The target is a Cupin 2 conserved barrel domain-containing protein from Rhodococcus.

Target sequence: MSTIHLERAGTGRRLSVPDAVVTVLSSGEHTGDAYEVMLVEAPCGTPPPLHSEPWPKTYHLLRGRILVLLDGEGCELAAGDTLTIAAGTVNTFSVLTDDAVFLLVCSGTGMSGFFTDLDALGEQHLPEDALMSRFGQIATRYGIRFAEEVSP

Starting binder: MKLSEIKKLALKFPGEDREIIRSALSFAISAYFKEERREKGDKPSDVEEVIELIREMQRLHREFMEELEKKQ

Here is the predicted structure of the unmutated complex.
Amino acid sequence: MSTIHLERAGTGRRLSVPDAVVTVLSSGEHTGDAYEVMLVEAPCGTPPPLHSEPWPKTYHLLRGRILVLLDGEGCELAAGDTLTIAAGTVNTFSVLTDDAVFLLVCSGTGMSGFFTDLDALGEQHLPEDALMSRFGQIATRYGIRFAEEVSP
Amino acid sequence: MKLSEIKKLALKFPGEDREIIRSALSFAISAYFKEERREKGDKPSDVEEVIELIREMQRLHREFMEELEKKQ
């Protein structure tokens, strides 16, 4: 792990997912699978469903405003703000401006793996039942769980 | 996809694949609301509106899962 890796602006691996374009800036291959740094460009829109991941996440906002929802609570982030959530925290995010750009830092390689599989699934003209099933299989593979019950 | 079609598709999934069904339903419900709001030009910027949208998605998800359990 003595080798440095410099990623120039605009050169990272880009992944298209339903809610954003994700660019991998520092990958597990450069950090020994310890963590990854991704750039997220997201439009205003309907947030993803509330979910949890088995790894911690850090958001660092670069442009725009987002709301990070934590099971009925919200933390608004503006440029320069940083929010870290622990593994297993039920969360989603919503873009409050026309778009937003933020860094997403996650331990391990699971987050980029999930985004990679979603990118591969793509916006194809698959029958919708197949698309639903494939998404469910991918989420389960990475231990991503969706919250559907009221927490006590 | 219409909400009625999402519900029909979810009823076809076997009960032993519950986590896959749960995730698939979450995806489909979210995609439905994303498409409908996009078509109407709705851009929620109010925190309370976003929270209510999330609660509505959770309500529908719970309803669909309960119907699957009645088939057990």

Every structure and binding outcome described here is a computational prediction, not a measurement.

In the binder's third helix, I54 rests against target P47, L50 and T92. Does I54V compromise binding relative to the starting design?

Prediction: No, it is an improvement. Valine keeps target P47 and L50 and trades T92 for L69. The shorter side chain may let the helix settle more comfortably against this hydrophobic patch. This mutant becomes the parent, the design on which further edits are made.

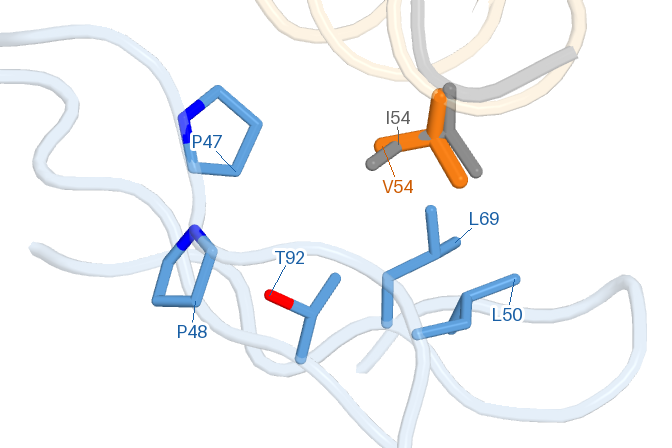
I54V beside target P47, L50, L69 and T92, with the old side chain gray, the new one orange and target residues blue. These views use one predicted model apiece and draw its polar contacts as dashes; the description keeps to bonds found in a majority of the models.

L9, in the binder's first helix, touches target D129 and M132. What is the expected binding outcome of L9T?

Prediction: Probably unchanged binding. Threonine reaches both residues too, suggesting that a large hydrophobic side chain is optional here. The parent keeps its leucine.

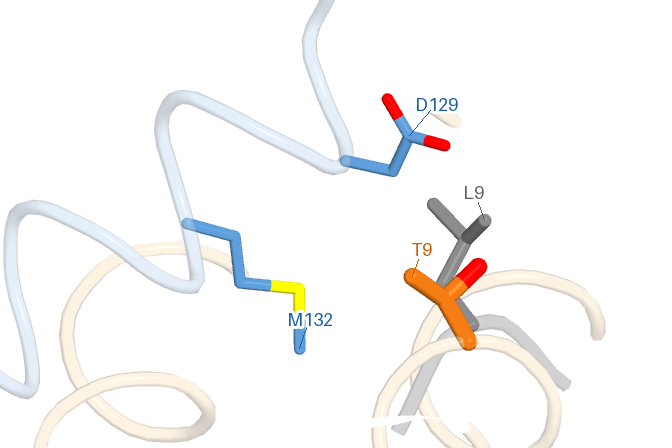
L9T with target D129 and M132.

Binder S30, in the second helix, lies against target P49, while loop residue S45 only grazes target L96. With S30R/S45K, would the binder hold the target more firmly?

Prediction: Yes, more firmly. R30 keeps the P49 contact, forms a salt bridge with target D19 and hydrogen-bonds to the backbone of target T46 and P47. K45 lies along target C44 and L96 and pairs with D98. Both long, positive side chains reach acidic partners, a plausible source of the gain, though their shares cannot be separated. Both edits carry forward.

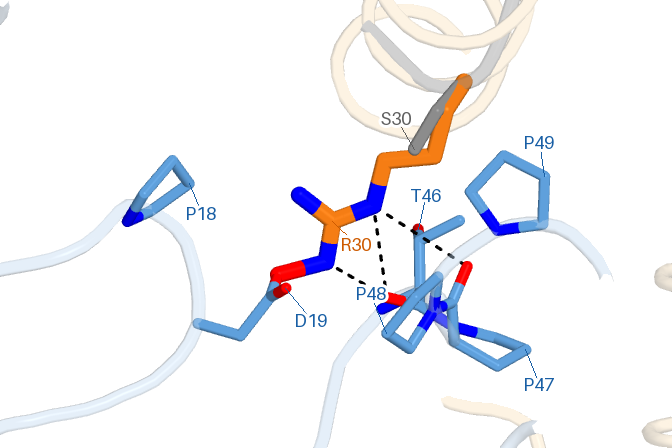
S30R with target D19, T46, P47 and P49.

The binder's loop residue K43 makes only glancing contact with target C44. True or false: K43M would boost affinity.

Prediction: False; affinity goes down. Methionine settles against target G45 but has no charge. The loss may reflect the value of a positive side chain near target D98, with which K43 pairs in the starting design. The lysine stays.

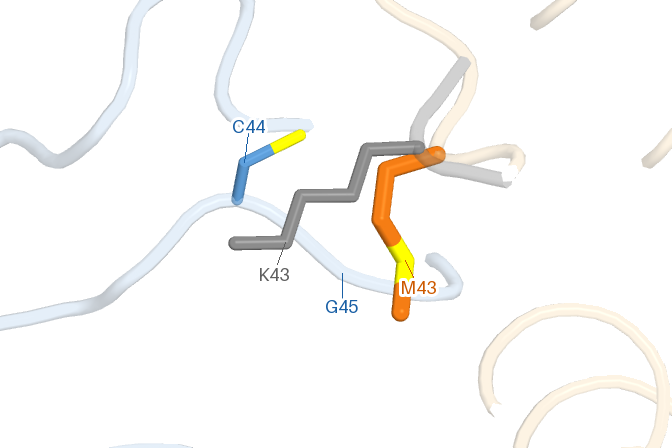
K43M with target C44 and G45.

In the binder's second helix, F27 nestles against target L131, M132 and F135, while R30 bonds to target D19 and the backbone of T46 and P47. Does F27M/R30E leave binding increased, decreased or unchanged?

Prediction: Decreased. M27 loses target M132. E30 gives up the salt bridge and hydrogen bonds and puts a negative charge near target D19. Poorer packing and repulsion could both contribute, and neither edit is kept.

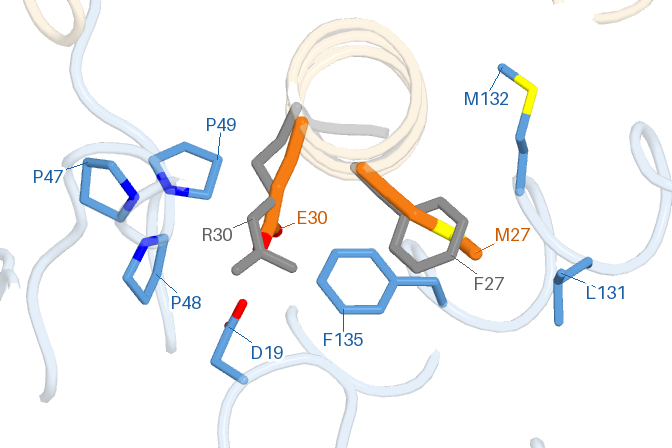
F27M/R30E with target D19, P49, L131, M132 and F135.

R18, in the binder's second helix, has no consistent contact with the target. Would R18I strengthen the binder's grip?

Prediction: No, it weakens the grip greatly, and the mutant cannot be placed on the target with confidence. Interface contacts do not explain this. The arginine may support the binder's own fold or suit an exposed position better than isoleucine does. The parent retains it.

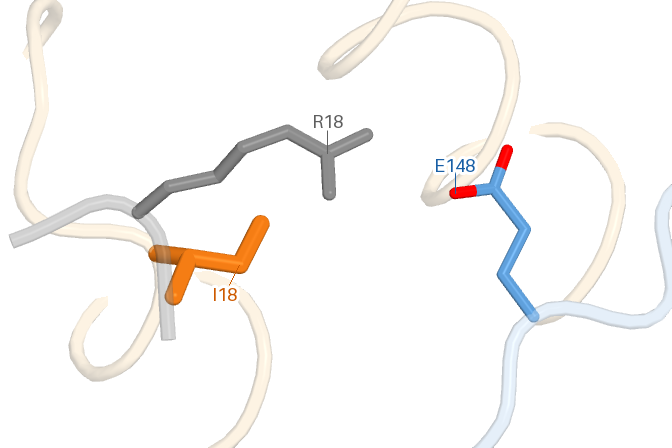
R18I laid onto the parent's pose, with target E148.

Binder I20, also in the second helix, sits against a target helix at G136, Q137 and T140. Does I20V compromise binding relative to the parent?

Prediction: No, it roughly matches it. Valine covers the same three residues, and binder E16 gains a hydrogen bond to target Q137. Isoleucine's extra carbon seems to add little, but the edit offers no advantage and is set aside.

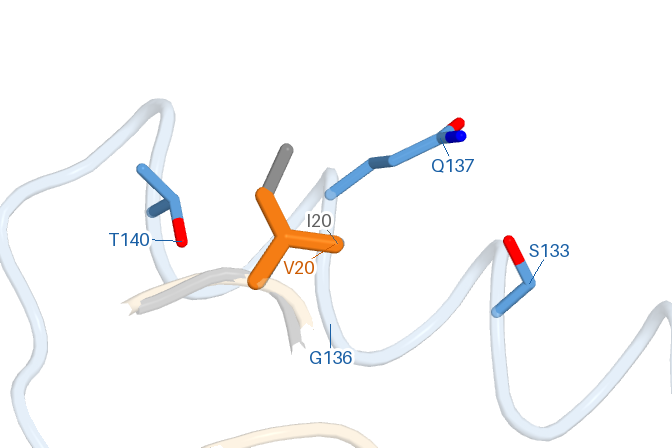
I20V with target G136, Q137 and T140.

The binder's loop residue F13 leans on target M132 and S133, and F33, in its second helix, just brushes target T46. What is the expected binding outcome of F13Y/F33Y?

Prediction: Probably diminished binding. Y13 swaps its packing contacts for a hydrogen bond to target D129, while Y33 remains marginal. An added hydroxyl may cost more in lost contact with water than it gains, but neither edit can be singled out. Both are dropped.

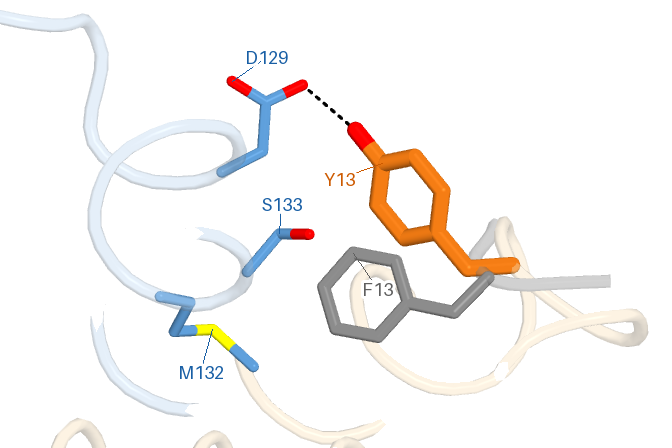
F13Y with target D129, M132 and S133.

With F13L alone, replacing the ring that touches target M132 and S133, would the binder hold on more firmly?

Prediction: No, about as firmly as before. Leucine only skims target D129 and S133, so the ring's contacts appear dispensable. The parent is unchanged.

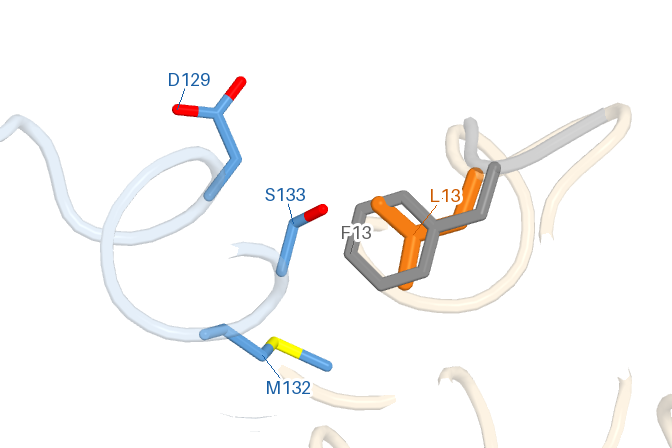
F13L with target D129, M132 and S133.

True or false: I20T, at the binder position touching target G136, Q137 and T140, would boost affinity.

Prediction: False; affinity stays about level. Threonine still meets G136 and Q137 and now hydrogen-bonds to T140, while binder L9 loses target M132. The new polar bonding may merely offset lost hydrophobic contact. Isoleucine remains.

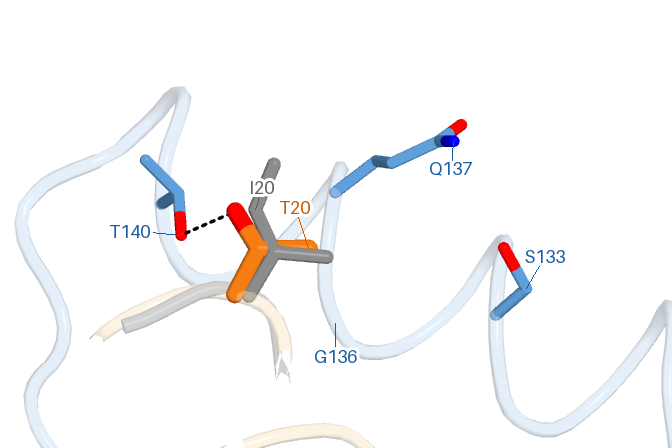
I20T with target G136, Q137 and T140.

Binder R37, in the second helix, hydrogen-bonds to target T46, and V50, in the third, fits against target L67 and S94. Classify the effect of R37K/V50A on binding as increased, decreased or unchanged.

Prediction: Decreased. K37 finds no lasting partner, and A50 hardly reaches L67 or S94. Either the missing hydrogen bond or the thinner packing against the target's strands could be responsible. Neither edit carries forward.

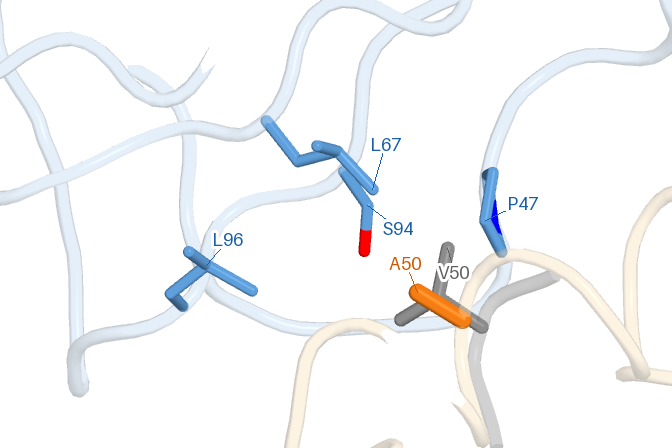
V50A with target L67 and S94.

Binder L9 contacts target D129 and M132, while M57, in the third helix, lies loosely over the target loop from T46 to P49. Would L9T/M57Q strengthen the grip?

Prediction: Yes, it strengthens binding. T9 keeps both contacts, and Q57 hydrogen-bonds to the backbone of target P47. Binder M1 also gains a backbone hydrogen bond to target E128 and contact with M132. Glutamine's amide plausibly suits the exposed loop backbone, and L9T was neutral in an earlier parent, but M57Q is not tested alone. This mutant is the new parent.

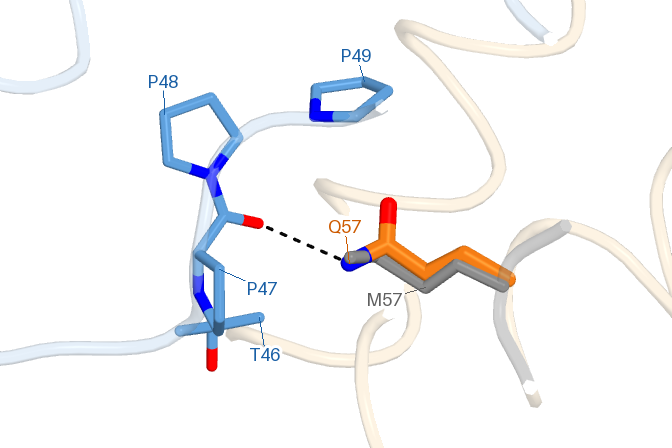
M57Q with target T46, P47, P48 and P49.

Does F27M by itself, replacing the binder ring set against target L131, M132 and F135, compromise binding relative to the parent?

Prediction: Yes, it compromises it. Methionine keeps only F135, and binder I20 and S23 lose contact with target T140 and G136, respectively. A broad, rigid ring probably fills this hydrophobic site better than a flexible chain. F27 stays.

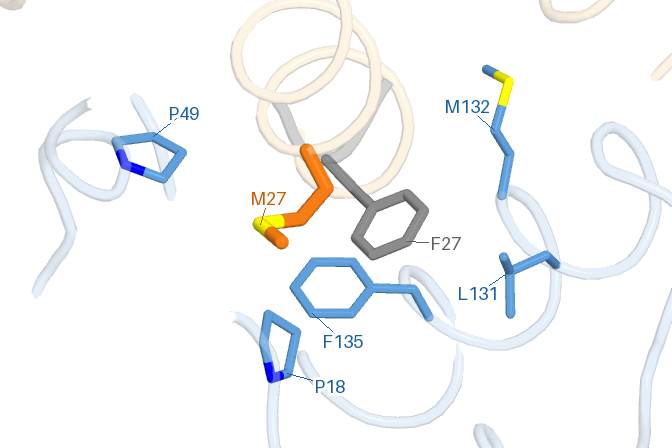
F27M with target L131, M132 and F135.

What is the expected binding outcome of F13M, at the binder loop position resting on target M132 and S133?

Prediction: Probably improved binding. Methionine touches only S133, so the contacts do not account for the gain. Its flexible, unbranched chain may fit this loop better than phenylalanine or leucine. The edit joins the parent.

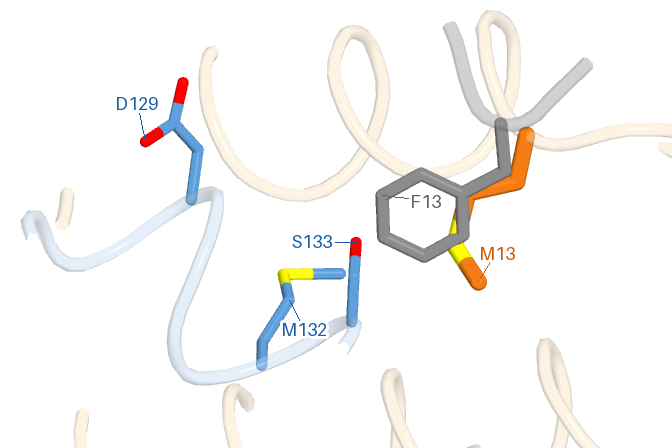
F13M with target D129, M132 and S133.

In this parent, binder I20 still lies against target G136, Q137 and T140. With I20T, would it hold the target more firmly?

Prediction: No, less firmly. Threonine again hydrogen-bonds to T140, but elsewhere binder K43 loses its salt bridge to target D98 and binder P44 leaves target G45. The same edit was neutral earlier, so its cost seems to depend on the rest of the binder. It is not kept.

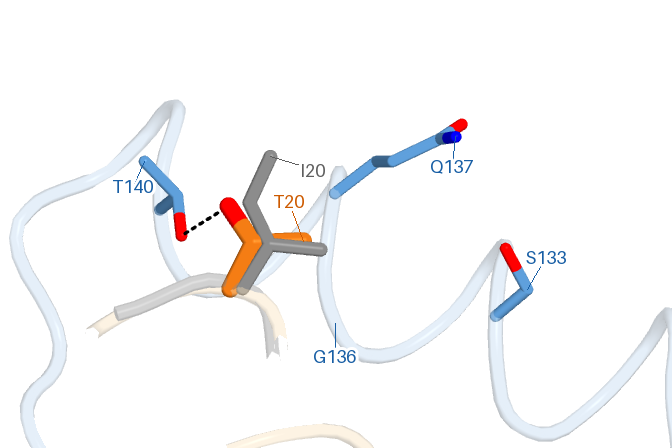
I20T with target G136, Q137 and T140.

The binder's K43 now touches target C44 and forms a salt bridge with D98. True or false: K43E would boost affinity.

Prediction: False; affinity goes down. Glutamate makes only faint contact with target C44, G45 and T46, and binder D42 loses its hydrogen bonds to T46. Binder K45 takes over the D98 salt bridge, apparently without making up the loss. As with K43M, removing this positive charge seems costly, and the parent stands.

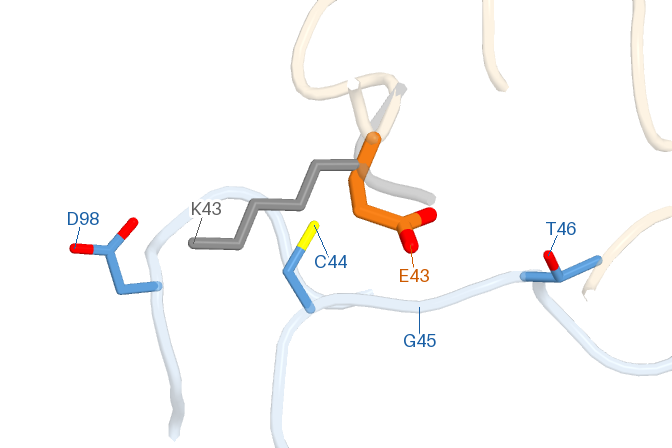
K43E with target C44, G45, T46 and D98.

The best design overall carries L9T/F13M/S30R/S45K/I54V/M57Q. It is predicted to bind far better than the starting design, with a confidently modelled interface.

Final binder: MKLSEIKKTALKMPGEDREIIRSALSFAIRAYFKEERREKGDKPKDVEEVIELVREQQRLHREFMEELEKKQ

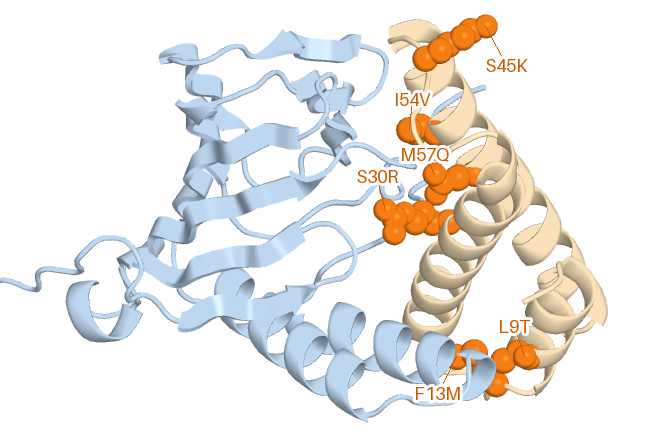
The final complex, with the target pale blue, the binder pale orange and the side chains that differ from the start as orange spheres.

The predictions favor a binder that covers two hydrophobic areas. Against target L131, M132 and F135, they prefer phenylalanine to methionine at binder position 27. Against target P47, L50, L67 and L69, the best design uses compact valines at binder positions 50 and 54. Along the target helix, binder position 20 accepts isoleucine or valine, position 9 tolerates threonine, and position 13 does best with methionine.

Around the target's loops, the predictions favor positive and polar side chains: binder R30 for target D19 and the T46 backbone, K43 for target D98, and Q57 for the target's P47 backbone. Support for R30 and Q57 comes from paired edits, as it does for K45, which has no steady contact in the final model.

They disfavor removing the positive charge at binder position 43, and threonine at position 20 is neutral at best. The pairs F27M/R30E, F13Y/F33Y and R37K/V50A all lower predicted binding. The largest predicted loss comes from R18I, so even a residue with no steady target contact can be risky to change.